# Minibinder replacements against a DUF1871 protein

The target was a DUF1871 domain-containing protein from Bacillaceae.

Target sequence: MNILNKQDKSIPLNQWLEEWDPLNIGPSSYDTEKADIMGILYITDNPRTVAAKIKEIIEFSFEETLSMEKCLAAANTMLLLKNDSSCSI

Starting binder: SVMLRRAIQMLIQLAFERAGGYSEEAEELASQLREEGKKVKSVEEVIRLLERIIERVLPNFSEEKKREVFEEGLRIVREEVAKQ

This is the structural model for those sequences.
């Protein structure tokens, strides 16, 4: 499989997640949290559940508040991109 | 501090990776461990939490295997502290 696949022009989940920076502290600051969020995405398709876990994970690590609205928007995007991928489960 | 919180998050992730990944039940335990981690104020307390994480997430690992996970966890803590 090529590193960059033209079928993924809607942005692969891992590429989108790599640039995700909800606290504006630099996208490379979240490697651990992004791995945890990836795990959550593969155990549920419920956007509210994913959003709650994003909020919990980020707020724990960084001691900063992240609104549920922001978390839900991110969760919906992540689930959309996960379900767009031919790599399921 | 953020350094300690991120170290704890990495330790929880390590344990669940070794347990075979995440499930809904595993995520509930992870939430409980995060709650305990909110009270941690020192590297020494992070290390004690690591011991508890291993026992609660990997109770059926042999003592040798638990020691291997513990040593990897210590390496993670040292690396995270060094970023300060």
């Amino acid at each position: 499989m090529n590193i960059l696949n033209k079928q993924d022009k809607s942005i692969p989940l891992n590429q989108w997640l790599e640039e995700w920076d909800p606290l504006n502290i630099g996208p490379s600051s979240y490697d651990t949290e992004k791995a945890d969020i990836m795990g959550i995405l593969y155990i549920t398709d419920n956007p509210r559940t994913v959003a709650a876990k994003i909020k919990e994970i980020i707020e724990f690590s960084f001691e900063e508040t992240l609104s549920m609205e922001k978390c839900l928007a991110a969760a919906n995007t992540m689930l959309l991109l996960k379900n767009d991928s031919s790599c399921s489960i | 501090s953020v350094m300690l919180r991120r170290a704890i998050q990495m330790l929880i992730q390590l344990a669940f990776e070794r347990a075979g990944g995440y499930s809904e039940e595993a995520e509930e335990l992870a939430s409980q461990l995060r709650e305990e981690g909110k009270k941690v104020k020192s590297v020494e307390e992070v290390i004690r939490l690591l011991e508890r994480i291993i026992e609660r997430v990997l109770p059926n690992f042999s003592e040798e295997k638990k020691r291997e996970v513990f040593e990897e966890g210590l390496r993670i803590v040292r690396e995270e502290v060094a970023k300060q």

All structures, and every verdict on whether binding rose, fell or held steady, came from computation rather than measurement.

## Helix 2 and the target's Ile40, Lys53 and Glu56

The mutant p.Glu27Ile/p.Glu79Arg gave a large predicted gain and became the running best. In binder helix 2, Glu27 had packed against target Ile40 and Lys53 and formed a salt bridge with the lysine. Isoleucine gave up that bridge, kept the packing and also reached target Ile43, suggesting that this greasy patch suited a hydrocarbon side chain. Position 79, in helix 4, made no lasting contact before or after, though its share of the gain was not isolated.

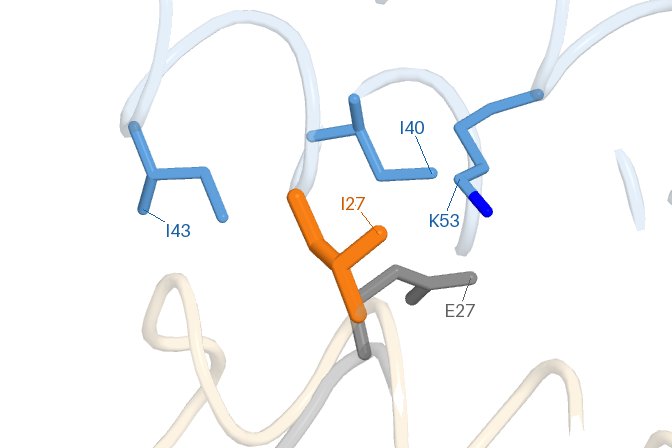
The p.Glu27Ile replacement beside target Ile40, Ile43 and Lys53, with the old side chain gray, the new one orange and target residues blue. These views use one predicted model apiece and draw its polar contacts as dashes; the discussion ignores those that don't recur across predictions.

With p.Arg34Leu/p.Lys38Arg, predicted binding was sharply reduced, and no reliable complex emerged. Both helix 2 residues had rested on target Phe60, and Arg34 also formed a salt bridge with target Glu56. Leucine could not supply that charge, perhaps a greater disturbance than the conservative change at 38.

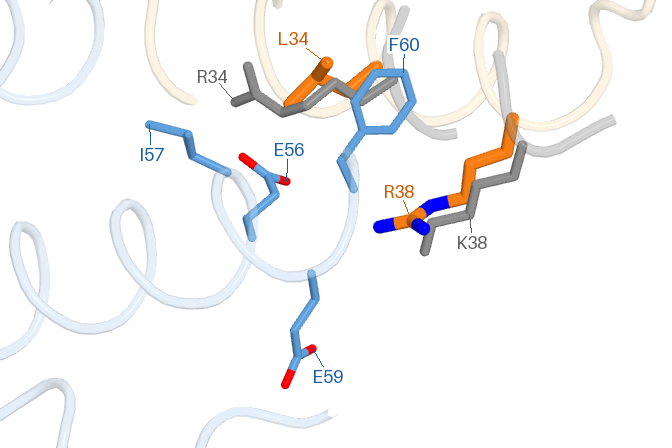
The p.Arg34Leu/p.Lys38Arg replacements with target Glu56, Ile57, Glu59 and Phe60.

The mutant p.Val2Phe/p.Ile27Tyr was less likely to bind, by the model. Tyr27 kept the isoleucine's packing partners and added a backbone hydrogen bond to target Lys53. In helix 1, however, Phe2 lost the valine's contact with target Phe62 and only grazed Ser61 and Glu63. Binder Arg5 also lost its salt bridge to target Glu63, and binder Tyr22 its packing on target Ile43. The bulkier rings may have unsettled their neighbours.

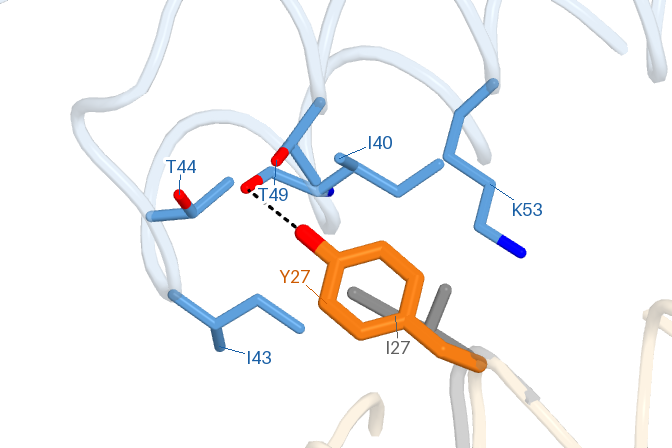
The p.Ile27Tyr replacement with target Ile40, Ile43, Thr44, Thr49 and Lys53.

For p.Val2His/p.Ile27Lys the predicted loss was large, and the binder could not be placed with confidence. Both replacements put polar groups where hydrocarbon had met the target, at Phe62 and at the Ile40 and Ile43 patch. Lys27 would also have brought a positive charge near target Lys53, a plausible source of repulsion.

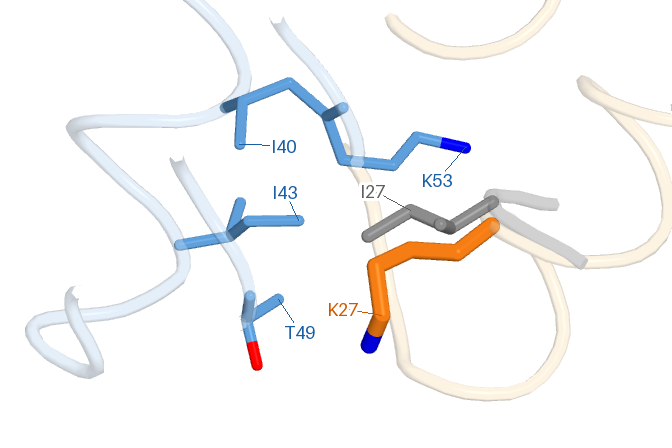
The p.Ile27Lys replacement with target Ile40, Ile43, Thr49 and Lys53.

## Helix 1, the Tyr22 loop and the target's Asp36

The pair p.Arg5Leu/p.Arg6Gln greatly reduced predicted binding and left no dependable pose. Binder Arg5 had hydrogen-bonded to the backbone of target Phe60, packed along Phe60, Ser61 and Glu63, and paired with the Glu63 charge. Binder Arg6 had formed a salt bridge with target Glu33 and lain against Phe62. Neither new residue was charged, and leucine had no side-chain donor for the backbone bond.

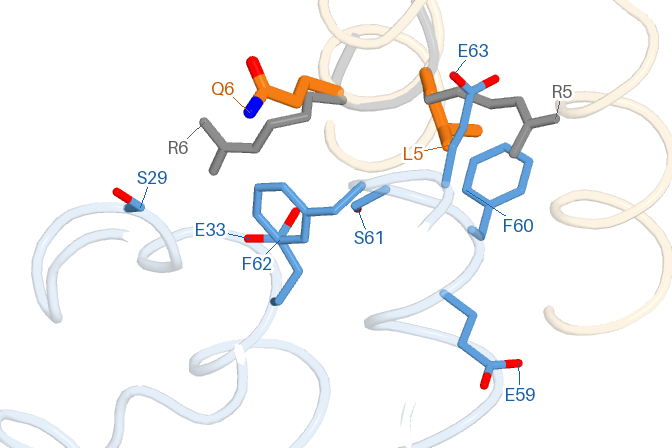
The p.Arg5Leu/p.Arg6Gln replacements, laid onto the earlier pose, with target Ser29, Glu33 and Glu59 through Glu63.

Predicted binding improved with p.Met10Gln/p.Gln13Val/p.Phe16Gln, and all three helix 1 replacements entered the running best. Gln10 packed on target Thr32 as methionine had. Val13 traded the glutamine's hydrogen bonds to target Thr32 and Asp36 for packing on those residues, while Gln16 brushed Asp36 from a position previously out of steady contact.

Elsewhere, binder Arg34 gained a salt bridge to target Asp36, binder Tyr22 packed on target Ile40, and binder Arg6 bonded to the target's Ser29 backbone. Binder Gln9 lost its hydrogen bonds to target Ile57 and Ser61. The smaller valine may have freed Asp36 for Arg34, but no replacement was tested alone.

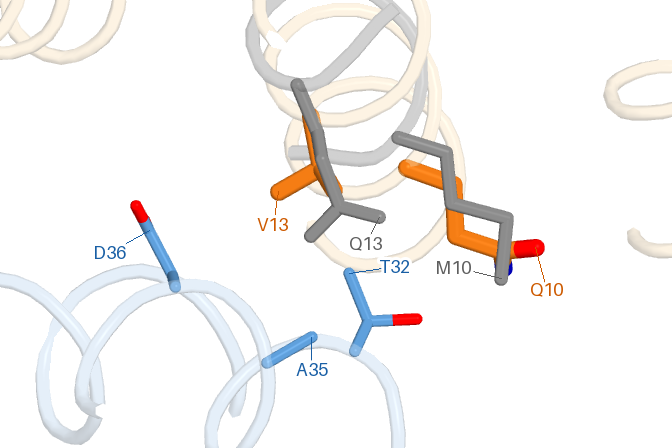
The p.Met10Gln/p.Gln13Val replacements with target Thr32, Ala35 and Asp36.

The mutant p.Val2Met/p.Tyr22Glu/p.Arg34Lys was far less likely to bind, by the model, and had no credible docked structure. Binder Tyr22, in a loop, had hydrogen-bonded to target Asp36 and covered Gly39, Ile40 and Ile43. Glutamate removed the ring and would have set one acid beside another. Lys34 kept the charge but lacked the broad guanidinium group that had spanned target Asp36 and Glu56. The effect of lengthening Val2, beside target Phe62 and Glu63, could not be separated.

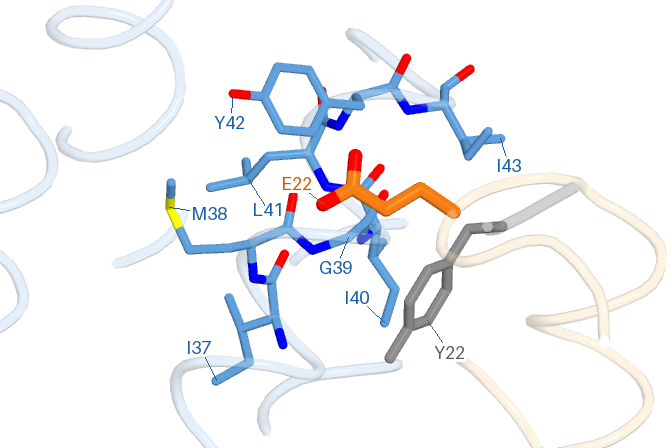
The p.Tyr22Glu replacement, laid onto the earlier pose, with target Ile37 through Ile43.

A large predicted loss followed p.Ser1Glu/p.Arg6Asn/p.Val13Asn. The binder's first residue still only skimmed target Glu63, now with a like charge. Asn6 lost the arginine's bonds to target Ser29 and Glu33 and kept just glancing contacts. Asn13 hydrogen-bonded to target Asp36 instead of packing on it, and binder Tyr22 slipped off target Ile40. Binder Gln9 regained its bonds to target Ile57 and Ser61, but the added hydrogen bonds evidently did not compensate.

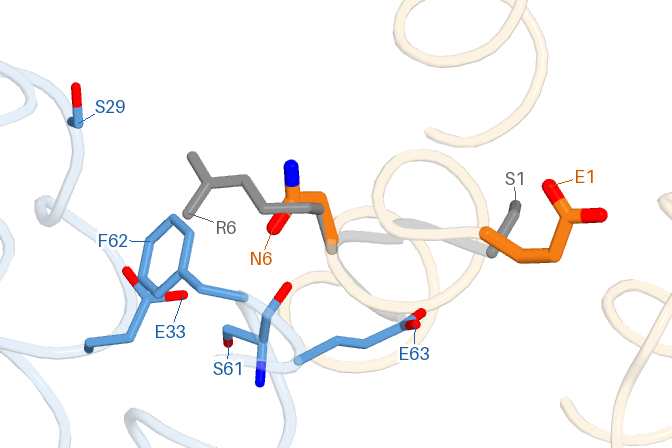
The p.Ser1Glu/p.Arg6Asn replacements with target Ser29, Glu33, Ser61, Phe62 and Glu63.

Under p.Arg6Leu/p.Ile27Trp/p.Ser31Glu, predicted binding fell steeply. Leu6 retained only target Phe62, and Trp27 only target Ile43. In helix 2, Ser31 had hydrogen-bonded to both target Lys53 and Glu56, whereas glutamate paired with the lysine but sat close to the like-charged Glu56. Binder Tyr22 also lost target Asp36 and Ile40, suggesting that the larger side chains had displaced this side of the binder.

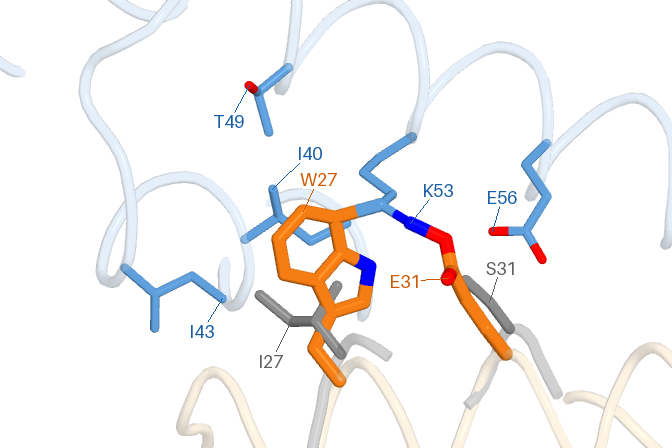
The p.Ile27Trp/p.Ser31Glu replacements with target Ile40, Ile43, Thr49, Lys53 and Glu56.

## Contacts around the target's Phe60, Phe62 and Glu63

The mutant p.Ser1Arg/p.Arg5Met/p.Arg6Thr showed a large predicted loss, with no trustworthy pose. Methionine could mimic the binder Arg5's long stem but not its bonds to target Phe60 and Glu63, and Thr6 gave up the charge facing target Glu33. An arginine at position 1, where serine had scarcely reached target Glu63, did not rescue the design.

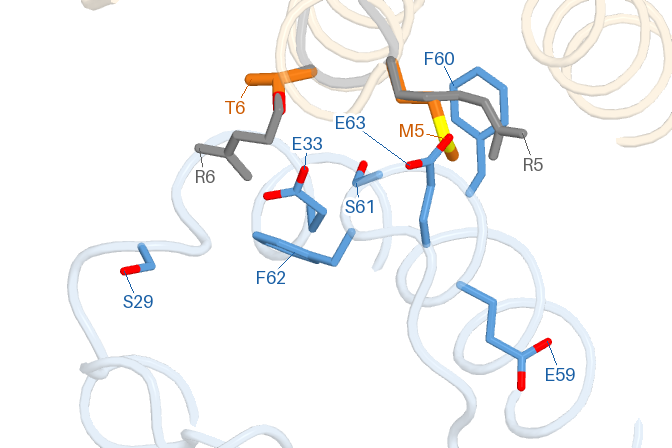
The p.Arg5Met/p.Arg6Thr replacements, laid onto the earlier pose, with target Ser29, Glu33 and Glu59 through Glu63.

By the model, p.Arg6Met/p.Gly37Met was much less likely to bind, and its placement was uncertain. Met6 could not reproduce the arginine's polar contacts with target Ser29 and Glu33. Gly37, in binder helix 2, had lain just within reach of target Phe60, so a long side chain there may have crowded the ring or the binder's own helices.

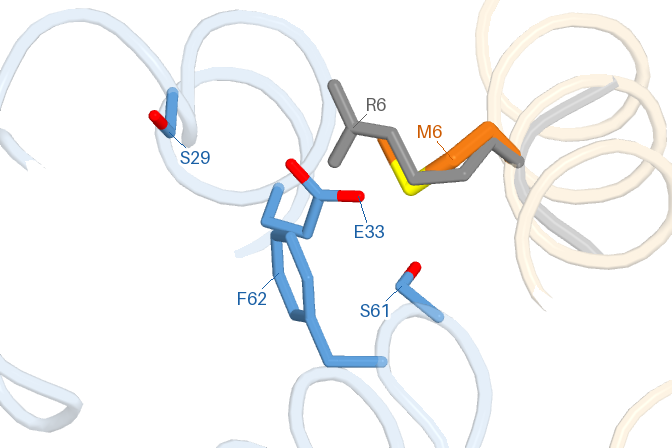
The p.Arg6Met replacement, laid onto the earlier pose, with target Ser29, Glu33, Ser61 and Phe62.

Predicted binding was heavily reduced by p.Arg5Gln/p.Val13Pro/p.Ser31Met, and no convincing complex formed. Gln5 lacked the charge for target Glu63, and Met31 lacked the hydroxyl for target Lys53 and Glu56. Proline, which cannot donate a backbone hydrogen bond, may have distorted helix 1 where valine had met target Thr32 and Asp36. Any of these could have contributed.

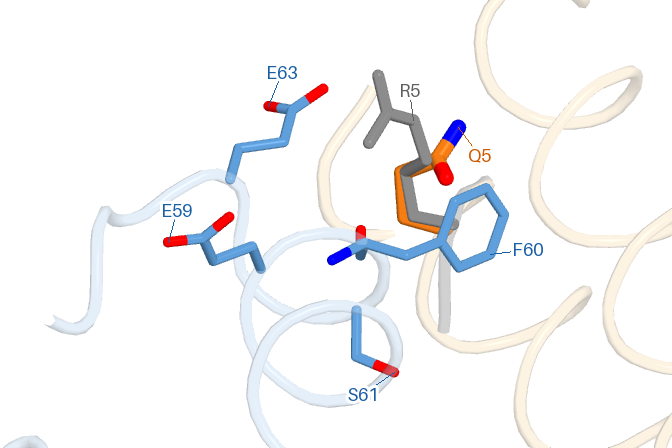
The p.Arg5Gln replacement, laid onto the earlier pose, with target Glu59, Phe60, Ser61 and Glu63.

The combination p.Ser1Tyr/p.Arg6Asp brought a large predicted loss and no settled pose. Aspartate reversed the charge that had paired with target Glu33, probably turning attraction into repulsion. Tyr1 added bulk at the binder's tip, where serine had only brushed target Glu63.

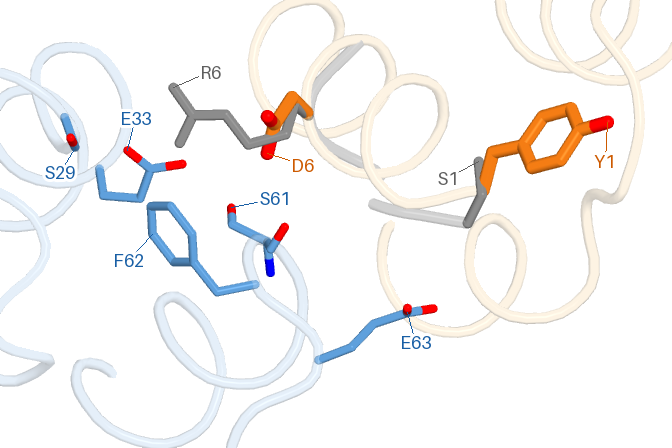
The p.Ser1Tyr/p.Arg6Asp replacements, laid onto the earlier pose, with target Ser29, Glu33, Ser61, Phe62 and Glu63.

With p.Val2Gln/p.Gln9Met, predicted binding was essentially unchanged, and the running best stayed as it was. Gln2 still packed on target Phe62 and bonded to its backbone, though it no longer packed on Glu63. In helix 1, Met9 extended the glutamine's contact with target Phe60 to Asp36 and Ile57, while binder Arg34 came near the like-charged target Lys53. Position 2 could therefore accept a polar residue, at least in this pairing.

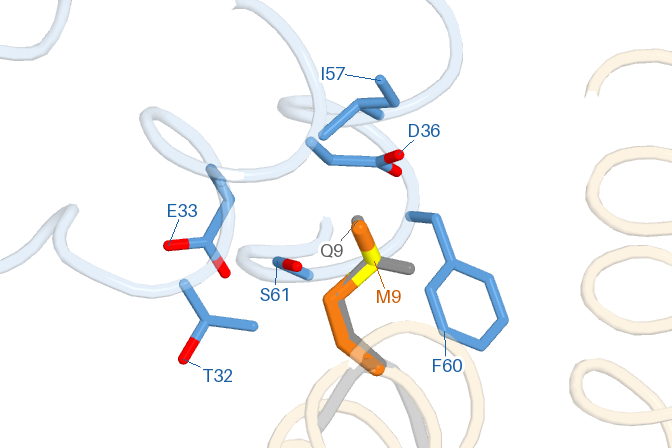
The p.Gln9Met replacement with target Thr32, Glu33, Asp36, Ile57, Phe60 and Ser61.

## Where helices 1 and 2 meet the target's acidic residues

The mutant p.Arg34Ile/p.Lys38Trp was far less likely to bind, by the model, and could not be docked reliably. Both new binder residues were hydrophobic, which might seem apt beside target Phe60. Isoleucine, however, removed the salt bridges to target Asp36 and Glu56, and tryptophan may have been too broad for the space where the lysine had lain.

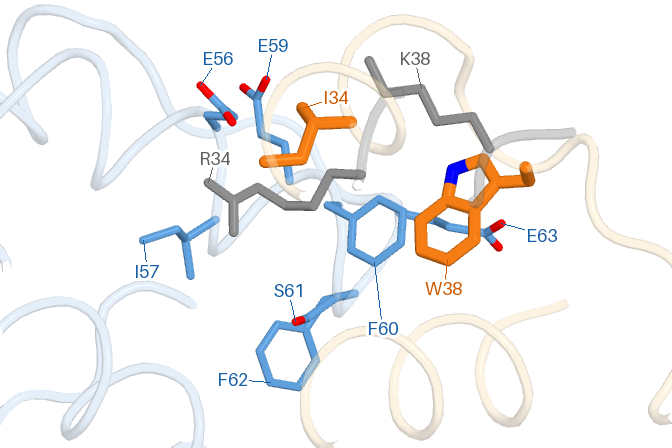
The p.Arg34Ile/p.Lys38Trp replacements, laid onto the earlier pose, with target Glu56, Ile57 and Glu59 through Glu63.

There was no clear predicted change for p.Arg6Ser/p.Gln10Met, which was not carried forward. Met10 packed on target Thr32 just as glutamine had. Ser6 surrendered the arginine's bonds to target Ser29 and Glu33 and its packing on Phe62, leaving only a faint touch on Ser61. The contacts did not explain this tolerance. Arg6 was evidently dispensable here, so the earlier losses could not be blamed simply on its absence.

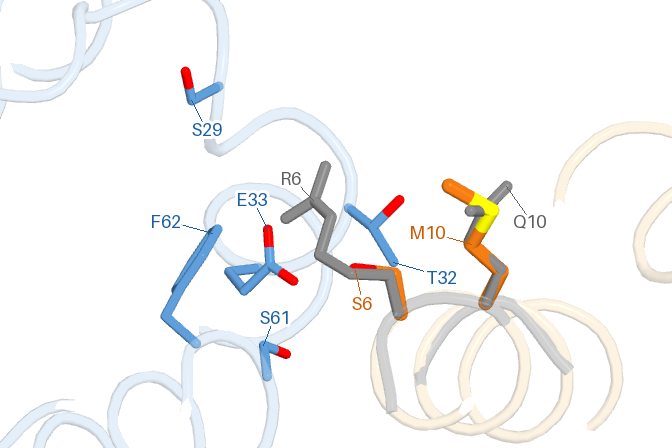
The p.Arg6Ser/p.Gln10Met replacements with target Ser29, Thr32, Glu33, Ser61 and Phe62.

Predicted binding dropped sharply with p.Ser31Lys/p.Arg34Asn, leaving the pose unresolved. Binder Asn34 was uncharged and probably too short to span target Asp36 and Glu56. Lys31 supplied a positive charge one helical turn away, but it removed the serine's hydroxyl and would have lain near target Lys53.

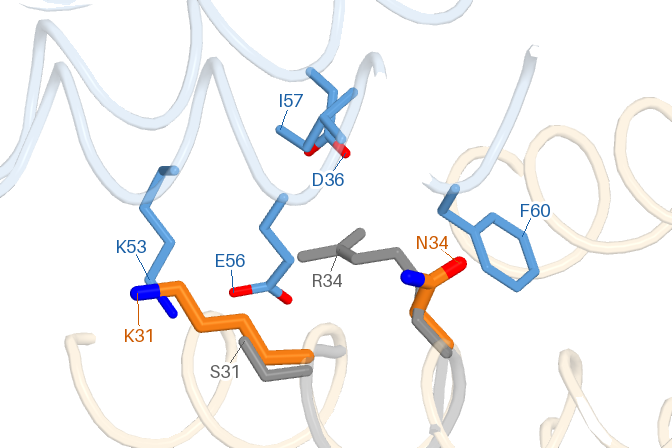
The p.Ser31Lys/p.Arg34Asn replacements, laid onto the earlier pose, with target Asp36, Lys53, Glu56, Ile57 and Phe60.

The mutant p.Ala30Met/p.Arg48Glu gave a predicted gain and became the running best. In binder helix 2, Met30 just reached target Asp36, where alanine had made no steady contact. Position 48, in helix 3, had no lasting target contact with either residue. These contacts explained little, and an effect on the binder's own packing or charge was only a possibility.

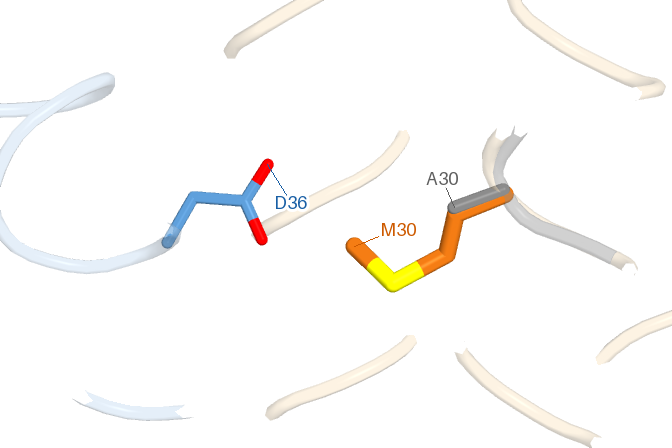
The p.Ala30Met replacement with target Asp36.

## What the target wants from a binder

The best design overall carried p.Met10Gln/p.Gln13Val/p.Phe16Gln/p.Glu27Ile/p.Ala30Met/p.Arg48Glu/p.Glu79Arg. Its interface was modelled with confidence, and its predicted binding was greatly improved over the start.

Final binder: SVMLRRAIQQLIVLAQERAGGYSEEAIELMSQLREEGKKVKSVEEVIELLERIIERVLPNFSEEKKREVFEEGLRIVRREVAKQ

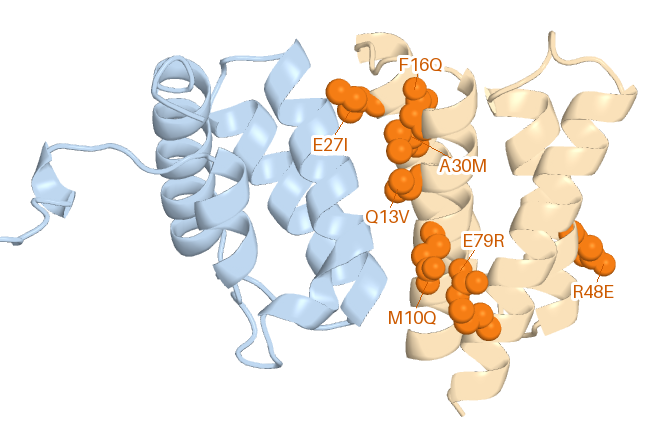
The whole final complex, with the target pale blue, the binder pale orange and side chains that differ from the start as orange spheres.

The predictions favored arginine at binder positions 5 and 34, each combining packing on target Phe60 with salt bridges, to target Glu63 for Arg5 and to Asp36 and Glu56 for Arg34. Every mutant that replaced either lost its pose, although neither was changed alone. Binder Ile8, Gln9 and Lys38 completed the packing around that ring.

Beside target Ile40, the predictions favored a compact hydrophobe such as Ile27, together with the ring and hydroxyl of binder Tyr22. They also favored a small hydroxyl at binder position 31, between target Lys53 and Glu56, and valine at 13, against target Thr32 and Asp36. Binder positions 2, 6, 9 and 10 accepted particular alternatives in pairs, though serine was the only substitute for Arg6 seen without a predicted loss.

The features to avoid, on the evidence of these combined replacements, were like charges facing target Glu33, Asp36, Lys53 or Glu56, large rings at binder positions 2, 27 and 38, long side chains at 31 and 37, and proline within helix 1.